Binder variants against a carbonic anhydrase/acetyltransferase-like protein

The target is a carbonic anhydrase/acetyltransferase isoleucine patch superfamily-like protein from Pseudomonadota.

Target sequence: MNKPVVVLGAGGHASVLVESLKQQNRQILALIAPQCCGSRLVFDGIPVWKDDTPLLAFSPENIELVNGIGSLPGSSLRATLFSHYRQAGYRFMTVISARAYVSEYAVLAEGVQVMAGAIIQTGAQVGDNTIINSGAIIEHDCSIGAHCHIAPGAVLSGSVKMANNVHVGTGASVIQSIVIGDSAVIGAGATVTSPIAAEHTQYVAKGTLSTNRCKGK

Starting minibinder sequence: GEEERARLTAQLEGLRLLAYVKIRDPKAKEELWEEALEEVGGERPLTQAEEQKYIEKAQRIAEAERQ

This is the structural model for those sequences.
Amino acid sequence: MNKPVVVLGAGGHASVLVESLKQQNRQILALIAPQCCGSRLVFDGIPVWKDDTPLLAFSPENIELVNGIGSLPGSSLRATLFSHYRQAGYRFMTVISARAYVSEYAVLAEGVQVMAGAIIQTGAQVGDNTIINSGAIIEHDCSIGAHCHIAPGAVLSGSVKMANNVHVGTGASVIQSIVIGDSAVIGAGATVTSPIAAEHTQYVAKGTLSTNRCKGK
Amino acid sequence: GEEERARLTAQLEGLRLLAYVKIRDPKAKEELWEEALEEVGGERPLTQAEEQKYIEKAQRIAEAERQ
Repeated sequence: MNKPVVVLGAGGHASVLVESLKQQNRQILALIAPQCCGSRLVFDGIPVWKDDTPLLAFSPENIELVNGIGSLPGSSLRATLFSHYRQAGYRFMTVISARAYVSEYAVLAEGVQVMAGAIIQTGAQVGDNTIINSGAIIEHDCSIGAHCHIAPGAVLSGSVKMANNVHVGTGASVIQSIVIGDSAVIGAGATVTSPIAAEHTQYVAKGTLSTNRCKGK
Repeated sequence: GEEERARLTAQLEGLRLLAYVKIRDPKAKEELWEEALEEVGGERPLTQAEEQKYIEKAQRIAEAERQ
């Protein structure tokens, strides 16, 4: 029997994870959300705890946690919460959507989250607490560190190597064999054709805006 | 704008949870979150330095509670 789970957070990222857990018939004991504004239908029937005190009723080995705090560029809060509970003896469930493809020859570490439509090909390695978001493509032999976020629709070509805490923005593309350093940020829609040093950000030029009205002709 | 407020909201969700798991004193955990919100006026995300400041503050408070 699968262990019951407790989800950290009750925001948008948590809601996507809860839907996957329900589709897999996992028992969700509660969401931990000190402040929970508004209701989401996907959370119906799930208790909300204001803090983690109720976890003390369970031996850490008898439950799994799911990190429902999303990843933001430059933020370490998701990683800090992961480390906190790991040090307290808890383990994080790797959540894989039924609508994702994950090669049996890929290696996913602890607490990895693979969303609907994502593809993870043979030889890929994905580190702890990393999010492979909706429709992202991780090609063969990529090495992705811990606490990364590969945002929706991003594509890593073959043999990309990235360190920890990297954010790859929505719809960004990384060509084959690129190395991406620790804590790098790749902006939405960027095309990466050269290595990115640690703690550097690659931006995309902003589009132009104009009115649909033509004046003075 | 809207995107910046949404990013702040997500960031504060994580910070609030961190305060509630690290800090036992009810007043201290609420003050940490409120201080962070006040610093940015509810209008922009915390910078990396600002976020790290509040993470470290939570750690210091937790360490003091253990002594």

Every binding outcome here is computed from predicted structures, and nothing is measured.

Does L18E leave the binder binding the target better or worse than the starting design?

Prediction: Worse. In helix 1 of the binder, L18 rests against target T80 and L81. With glutamate there, the binder cannot be placed reliably. A charge is probably costly to bury on this largely nonpolar patch. The starting design remains the parent, meaning the best design so far, on which each edit is made.

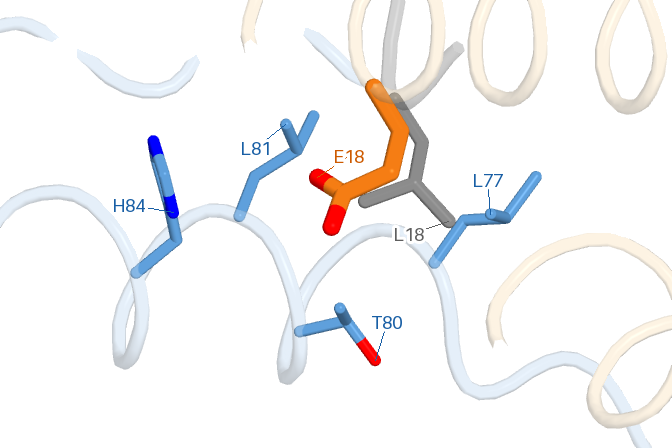
L18E beside target T80 and L81, with the old side chain gray, the new one orange and target residues blue. Each close-up shows one of several predicted models, with close polar atoms joined by dashes; the text follows the consensus of the predictions, so the two can differ.

Should E51L be avoided?

Prediction: Yes, binding is expected to drop. The parent's E51, in helix 3, hydrogen bonds to target S75 and the backbone of S76, and lies against S75 and L77. The leucine design has no dependable binding mode. A leucine side chain cannot form hydrogen bonds, which may account for the loss.

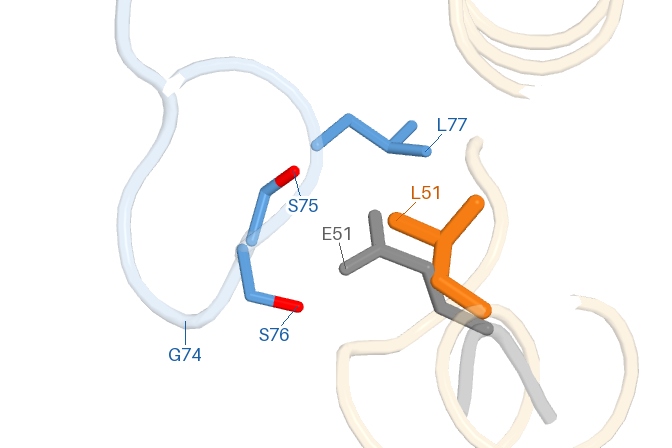
E51L overlaid on the parent's pose, near target S75, S76 and L77.

If E51M goes into the binder, is the complex more or less stable?

Prediction: Less stable. Methionine is longer and more flexible than leucine, yet this design's placement is also uncertain. Together, the two edits suggest that nonpolar packing cannot replace glutamate's hydrogen bonds to target S75 and S76. The parent keeps E51.

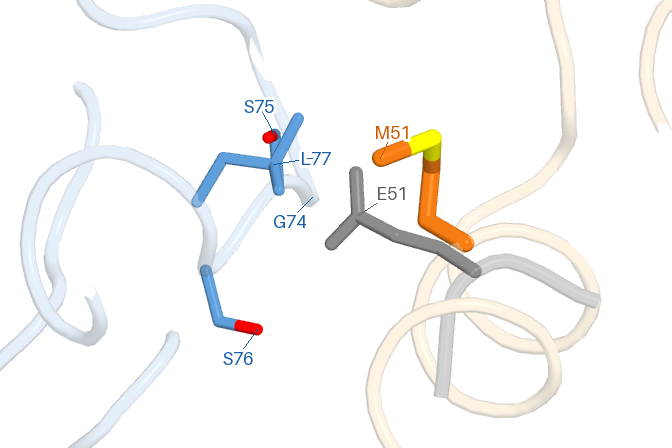
E51M with target G74, S75, S76 and L77.

What's the verdict on Q11L?

Prediction: Unfavourable, with weaker modelled binding. Binder Q11, in helix 1, only grazes target L72 and L77. Leucine might seem a natural partner for them, but the design yields no trustworthy arrangement of the complex. Such light contacts do not explain the loss, and Q11 stays.

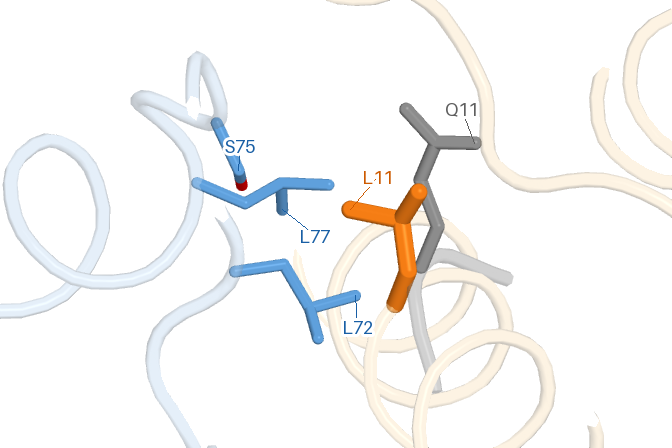
Q11L near target L72, S75 and L77.

What is the expected binding outcome of Q48P relative to the parent?

Prediction: Likely much improved. Binder Q48, in helix 3, sits against G74 in a target loop, and proline does the same, so the contacts alone do not explain the gain. Proline restricts the backbone and often suits a helix's first turn, so it may steady this part of the binder. The Q48P design becomes the parent.

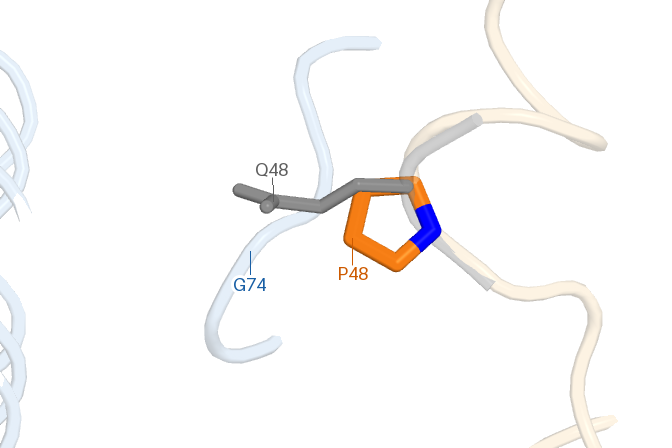
Q48P next to target G74.

How does V21L affect the binder's recognition of the target?

Prediction: Recognition suffers greatly. The parent's V21, late in helix 1, fits against target D52 and Y85. With leucine, no reliable docking emerges. Both side chains are hydrophobic, so size or shape is the likely problem: leucine reaches farther and may crowd a space that accommodates valine.

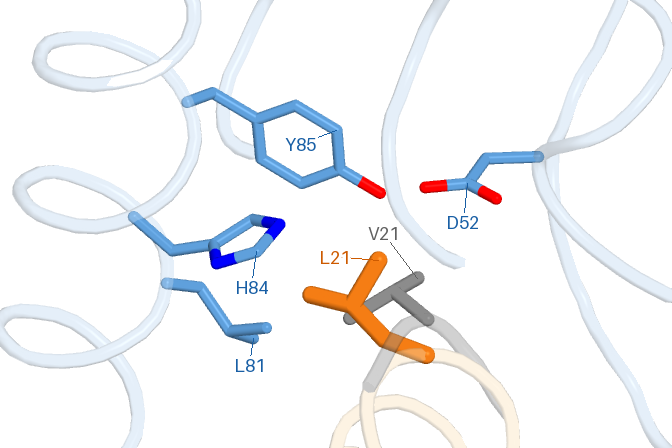
V21L among target D52, L81, H84 and Y85.

Does R24Y leave the binder binding better or worse than the parent?

Prediction: Far worse. From the loop after helix 1, binder R24 forms a salt bridge with target D52. The tyrosine design has no well-defined position on the target. A neutral ring cannot supply the charge pairing, which suggests that this acidic spot favours a positive partner.

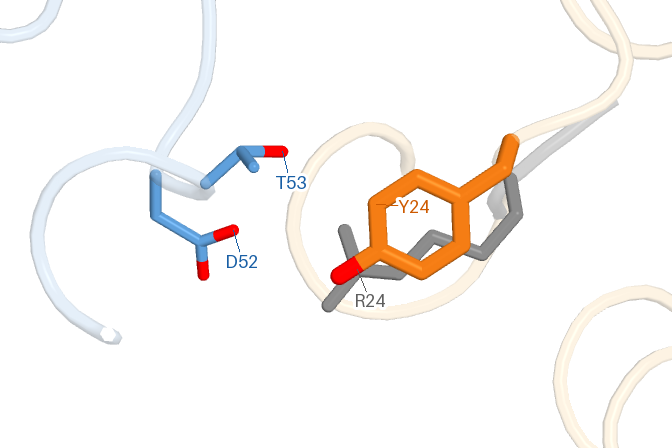
R24Y beside target D52 and T53.

Should R16D be avoided?

Prediction: Yes, computed binding drops sharply. The parent's R16, in helix 1, lies along target P34 and Q35 and hydrogen bonds to Q35. Aspartate leaves the binding mode unresolved. It is probably too short to cover this target loop, but it also reverses the charge, and this design cannot separate the two effects.

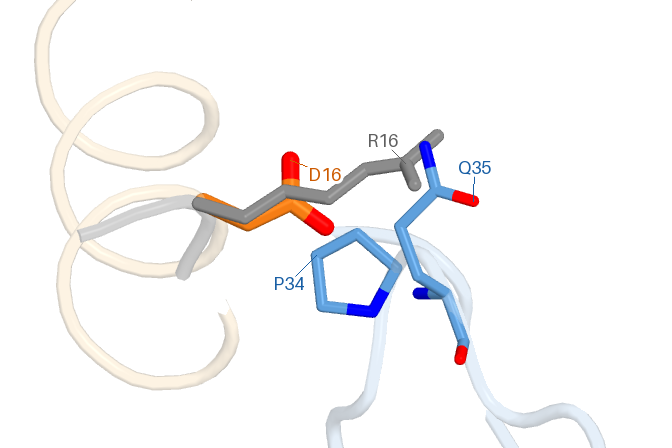
R16D with target P34 and Q35.

If Y20R goes into the binder, is the complex more or less stable?

Prediction: Much less stable. Binder Y20, in helix 1, touches target P34 and D51, and arginine reaches both as well. Elsewhere, binder Q52 gains a hydrogen bond to target S76, while binder R16 loses its bond to target Q35. These changes do not clearly explain so large a drop. Aromatic rings often stack well on proline, so tyrosine may simply fit target P34 better.

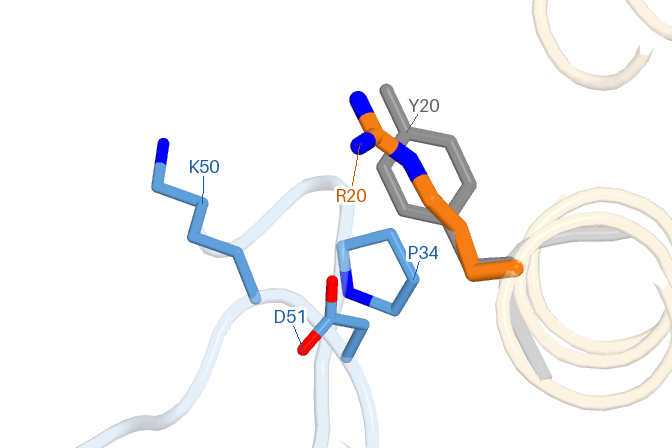
Y20R near target P34, K50 and D51.

What's the verdict on K22L?

Prediction: Strongly favourable, with much better modelled binding. Near the end of helix 1, binder K22 only brushes target H84, whereas leucine settles against it. A nonpolar side chain plausibly suits the histidine ring better than a flexible, charged one. Binder Q52 also gains a hydrogen bond to target S76, and binder Y20 loses contact with target D51. The new parent carries K22L/Q48P.

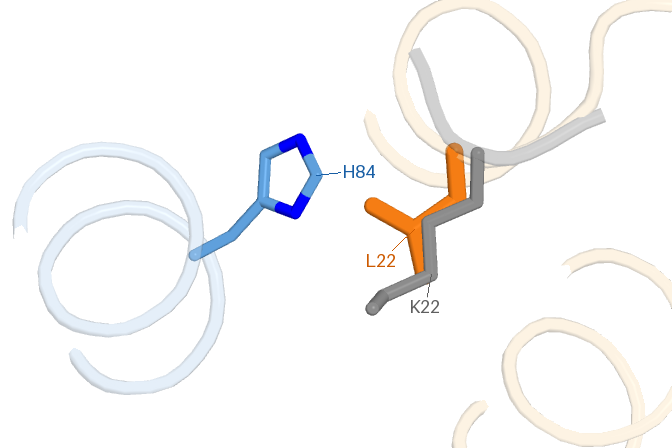
K22L next to target H84.

What binding outcome is expected for K29L relative to the parent?

Prediction: Likely impaired. Binder K29, in helix 2, forms a salt bridge with target D51, while leucine makes no lasting contact with the target. The swap that helps at binder position 22 hurts here, probably because this lysine has an acidic partner to lose. K29 stays.

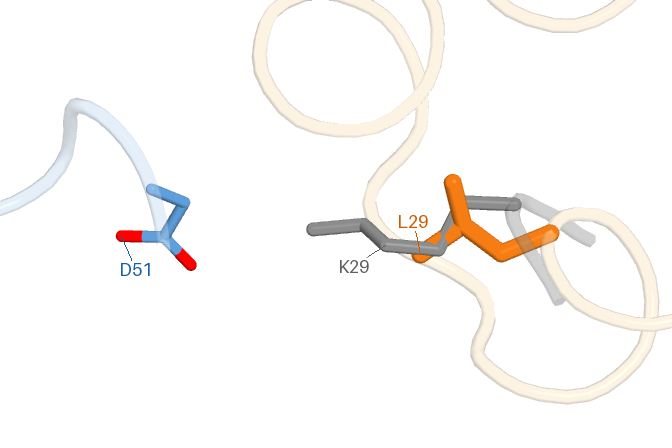
K29L beside target D51.

What does E13T do to the binder's recognition of the target?

Prediction: Recognition suffers. The parent's E13, in helix 1, hydrogen bonds to the backbone of target A10 and G11 and leans on target I69. Threonine keeps no steady contact, probably because it is too short. Binder E51 gains a hydrogen bond to target S76 as binder Q52 loses its own. Binder L17 and V21 also lose touch with target L8 and D52, respectively, so the effect seems to spread along the helix.

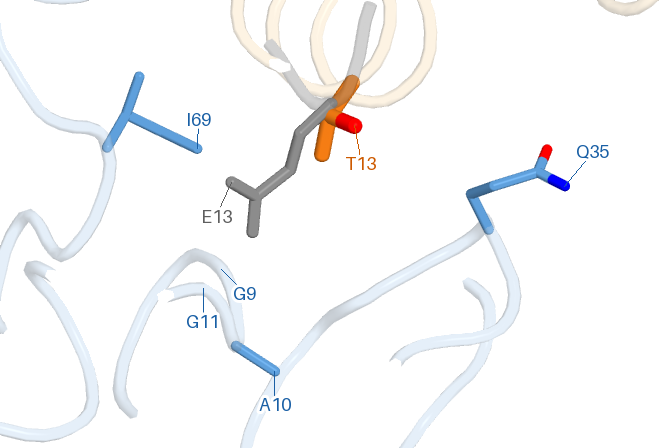
E13T with target A10, G11 and I69.

Does A10E leave the binder binding better or worse than the parent?

Prediction: Neither, as modelled binding looks about equal. Alanine and glutamate both merely skim target L72 from helix 1, suggesting a peripheral position with room for a charge. Binder L18 gains contact with target L77, and binder R24 loses its salt bridge to target D52, changes that may offset each other. The edit is not carried forward.

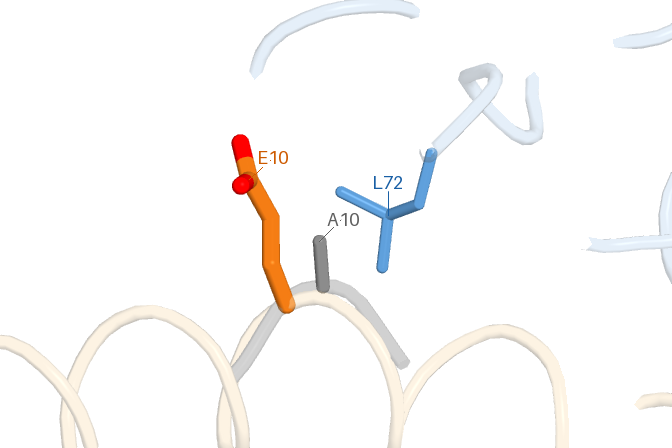
Binder edit A10E near target L72.

Should L17W be avoided?

Prediction: Yes, binding is expected to fall steeply. The parent's L17, in helix 1, nestles among target L8, I32, P34, I69 and L81. Tryptophan keeps these partners except L8, but the binder shifts. Binder E13 loses its hydrogen bonds to the backbone of target A10 and G11, and binder Q11 leaves target L72. New contacts from binder A10, L18 and V21 to target L72, L77 and P34, respectively, do not compensate. The large ring probably overfills this hydrophobic pocket.

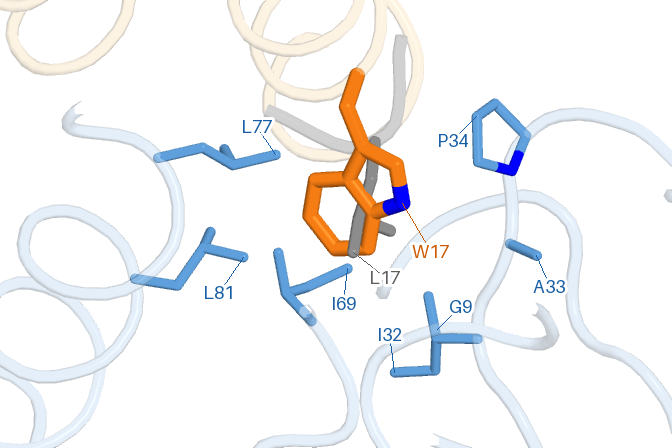
L17W among target I32, P34, I69 and L81.

If R16K goes into the binder, is the complex more or less stable?

Prediction: About equally stable. In the current parent, R16 rests on target P34. Lysine reaches both P34 and Q35, and binder L18 picks up target L77. Taken with R16D, this suggests that a long, positive side chain suits the position, and either kind will do. The parent keeps R16.

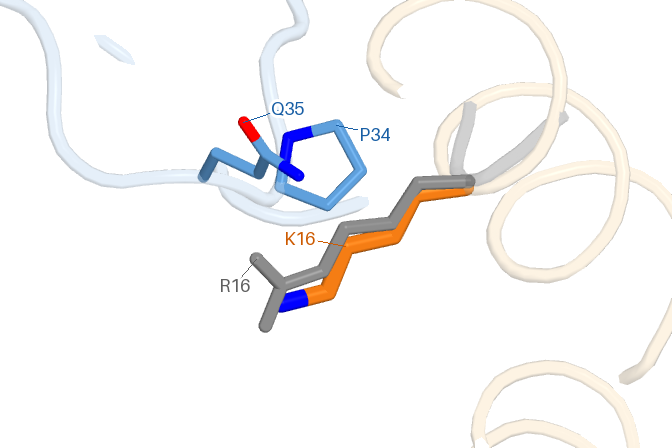
R16K beside target P34 and Q35.

What's the verdict on A19I?

Prediction: Favourable, as computed binding improves. Neither alanine nor isoleucine at this helix 1 position makes a persistent target contact, and the only contact change is that binder E13 no longer lies against target I69. The interface does not explain the gain, though isoleucine may improve packing within the binder. The edit is kept.

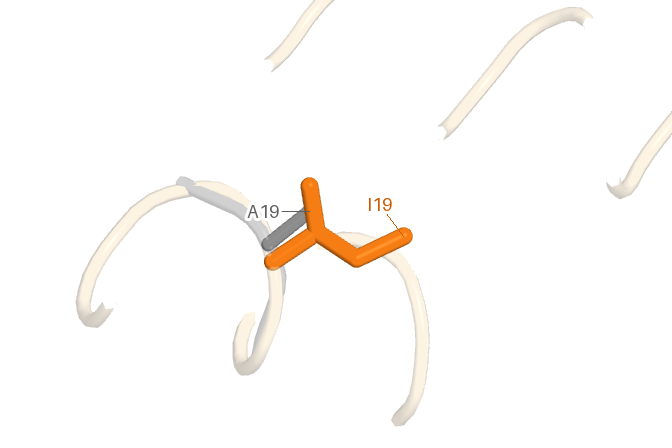
A19I, with no target residue close enough to be drawn.

The best design overall is A19I/K22L/Q48P. It is predicted to bind far better than the starting design, and its interface is modelled with confidence.

Final sequence: GEEERARLTAQLEGLRLLIYVLIRDPKAKEELWEEALEEVGGERPLTPAEEQKYIEKAQRIAEAERQ

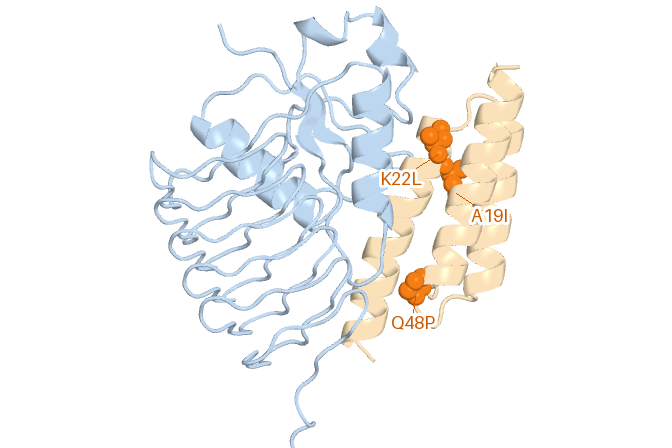
The final complex, with the target pale blue, the binder pale orange and the side chains of A19I/K22L/Q48P as orange spheres.

The predictions favour a binder whose helix 1 presents a closely fitted hydrophobic face. Binder L17 sits among target L8, I32 and P34, and binder L18 covers target T80 and L81. Binder Y20 offers a ring to target P34, a compact binder V21 meets target D52 and Y85, and binder L22 rests on target H84.

Around that face, they favour long polar side chains with matching partners: binder R24 and K29 opposite target D52 and D51, binder E51 at target S75 and S76, and arginine or lysine at binder position 16 along target P34 and Q35. Glutamate is preferred to threonine at binder position 13, although it is not among the final design's steady contacts. Binder P48 and I19 help, possibly by supporting the fold.

The predictions disfavour extra bulk at binder positions 17 and 21, glutamate at 18, arginine at 20 and aspartate at 16. They also disfavour trading a salt bridge or hydrogen bond for a hydrophobic side chain. Added hydrophobicity has to suit its site, since leucine improves predicted binding at binder position 22 but weakens it at 11, 29 and 51.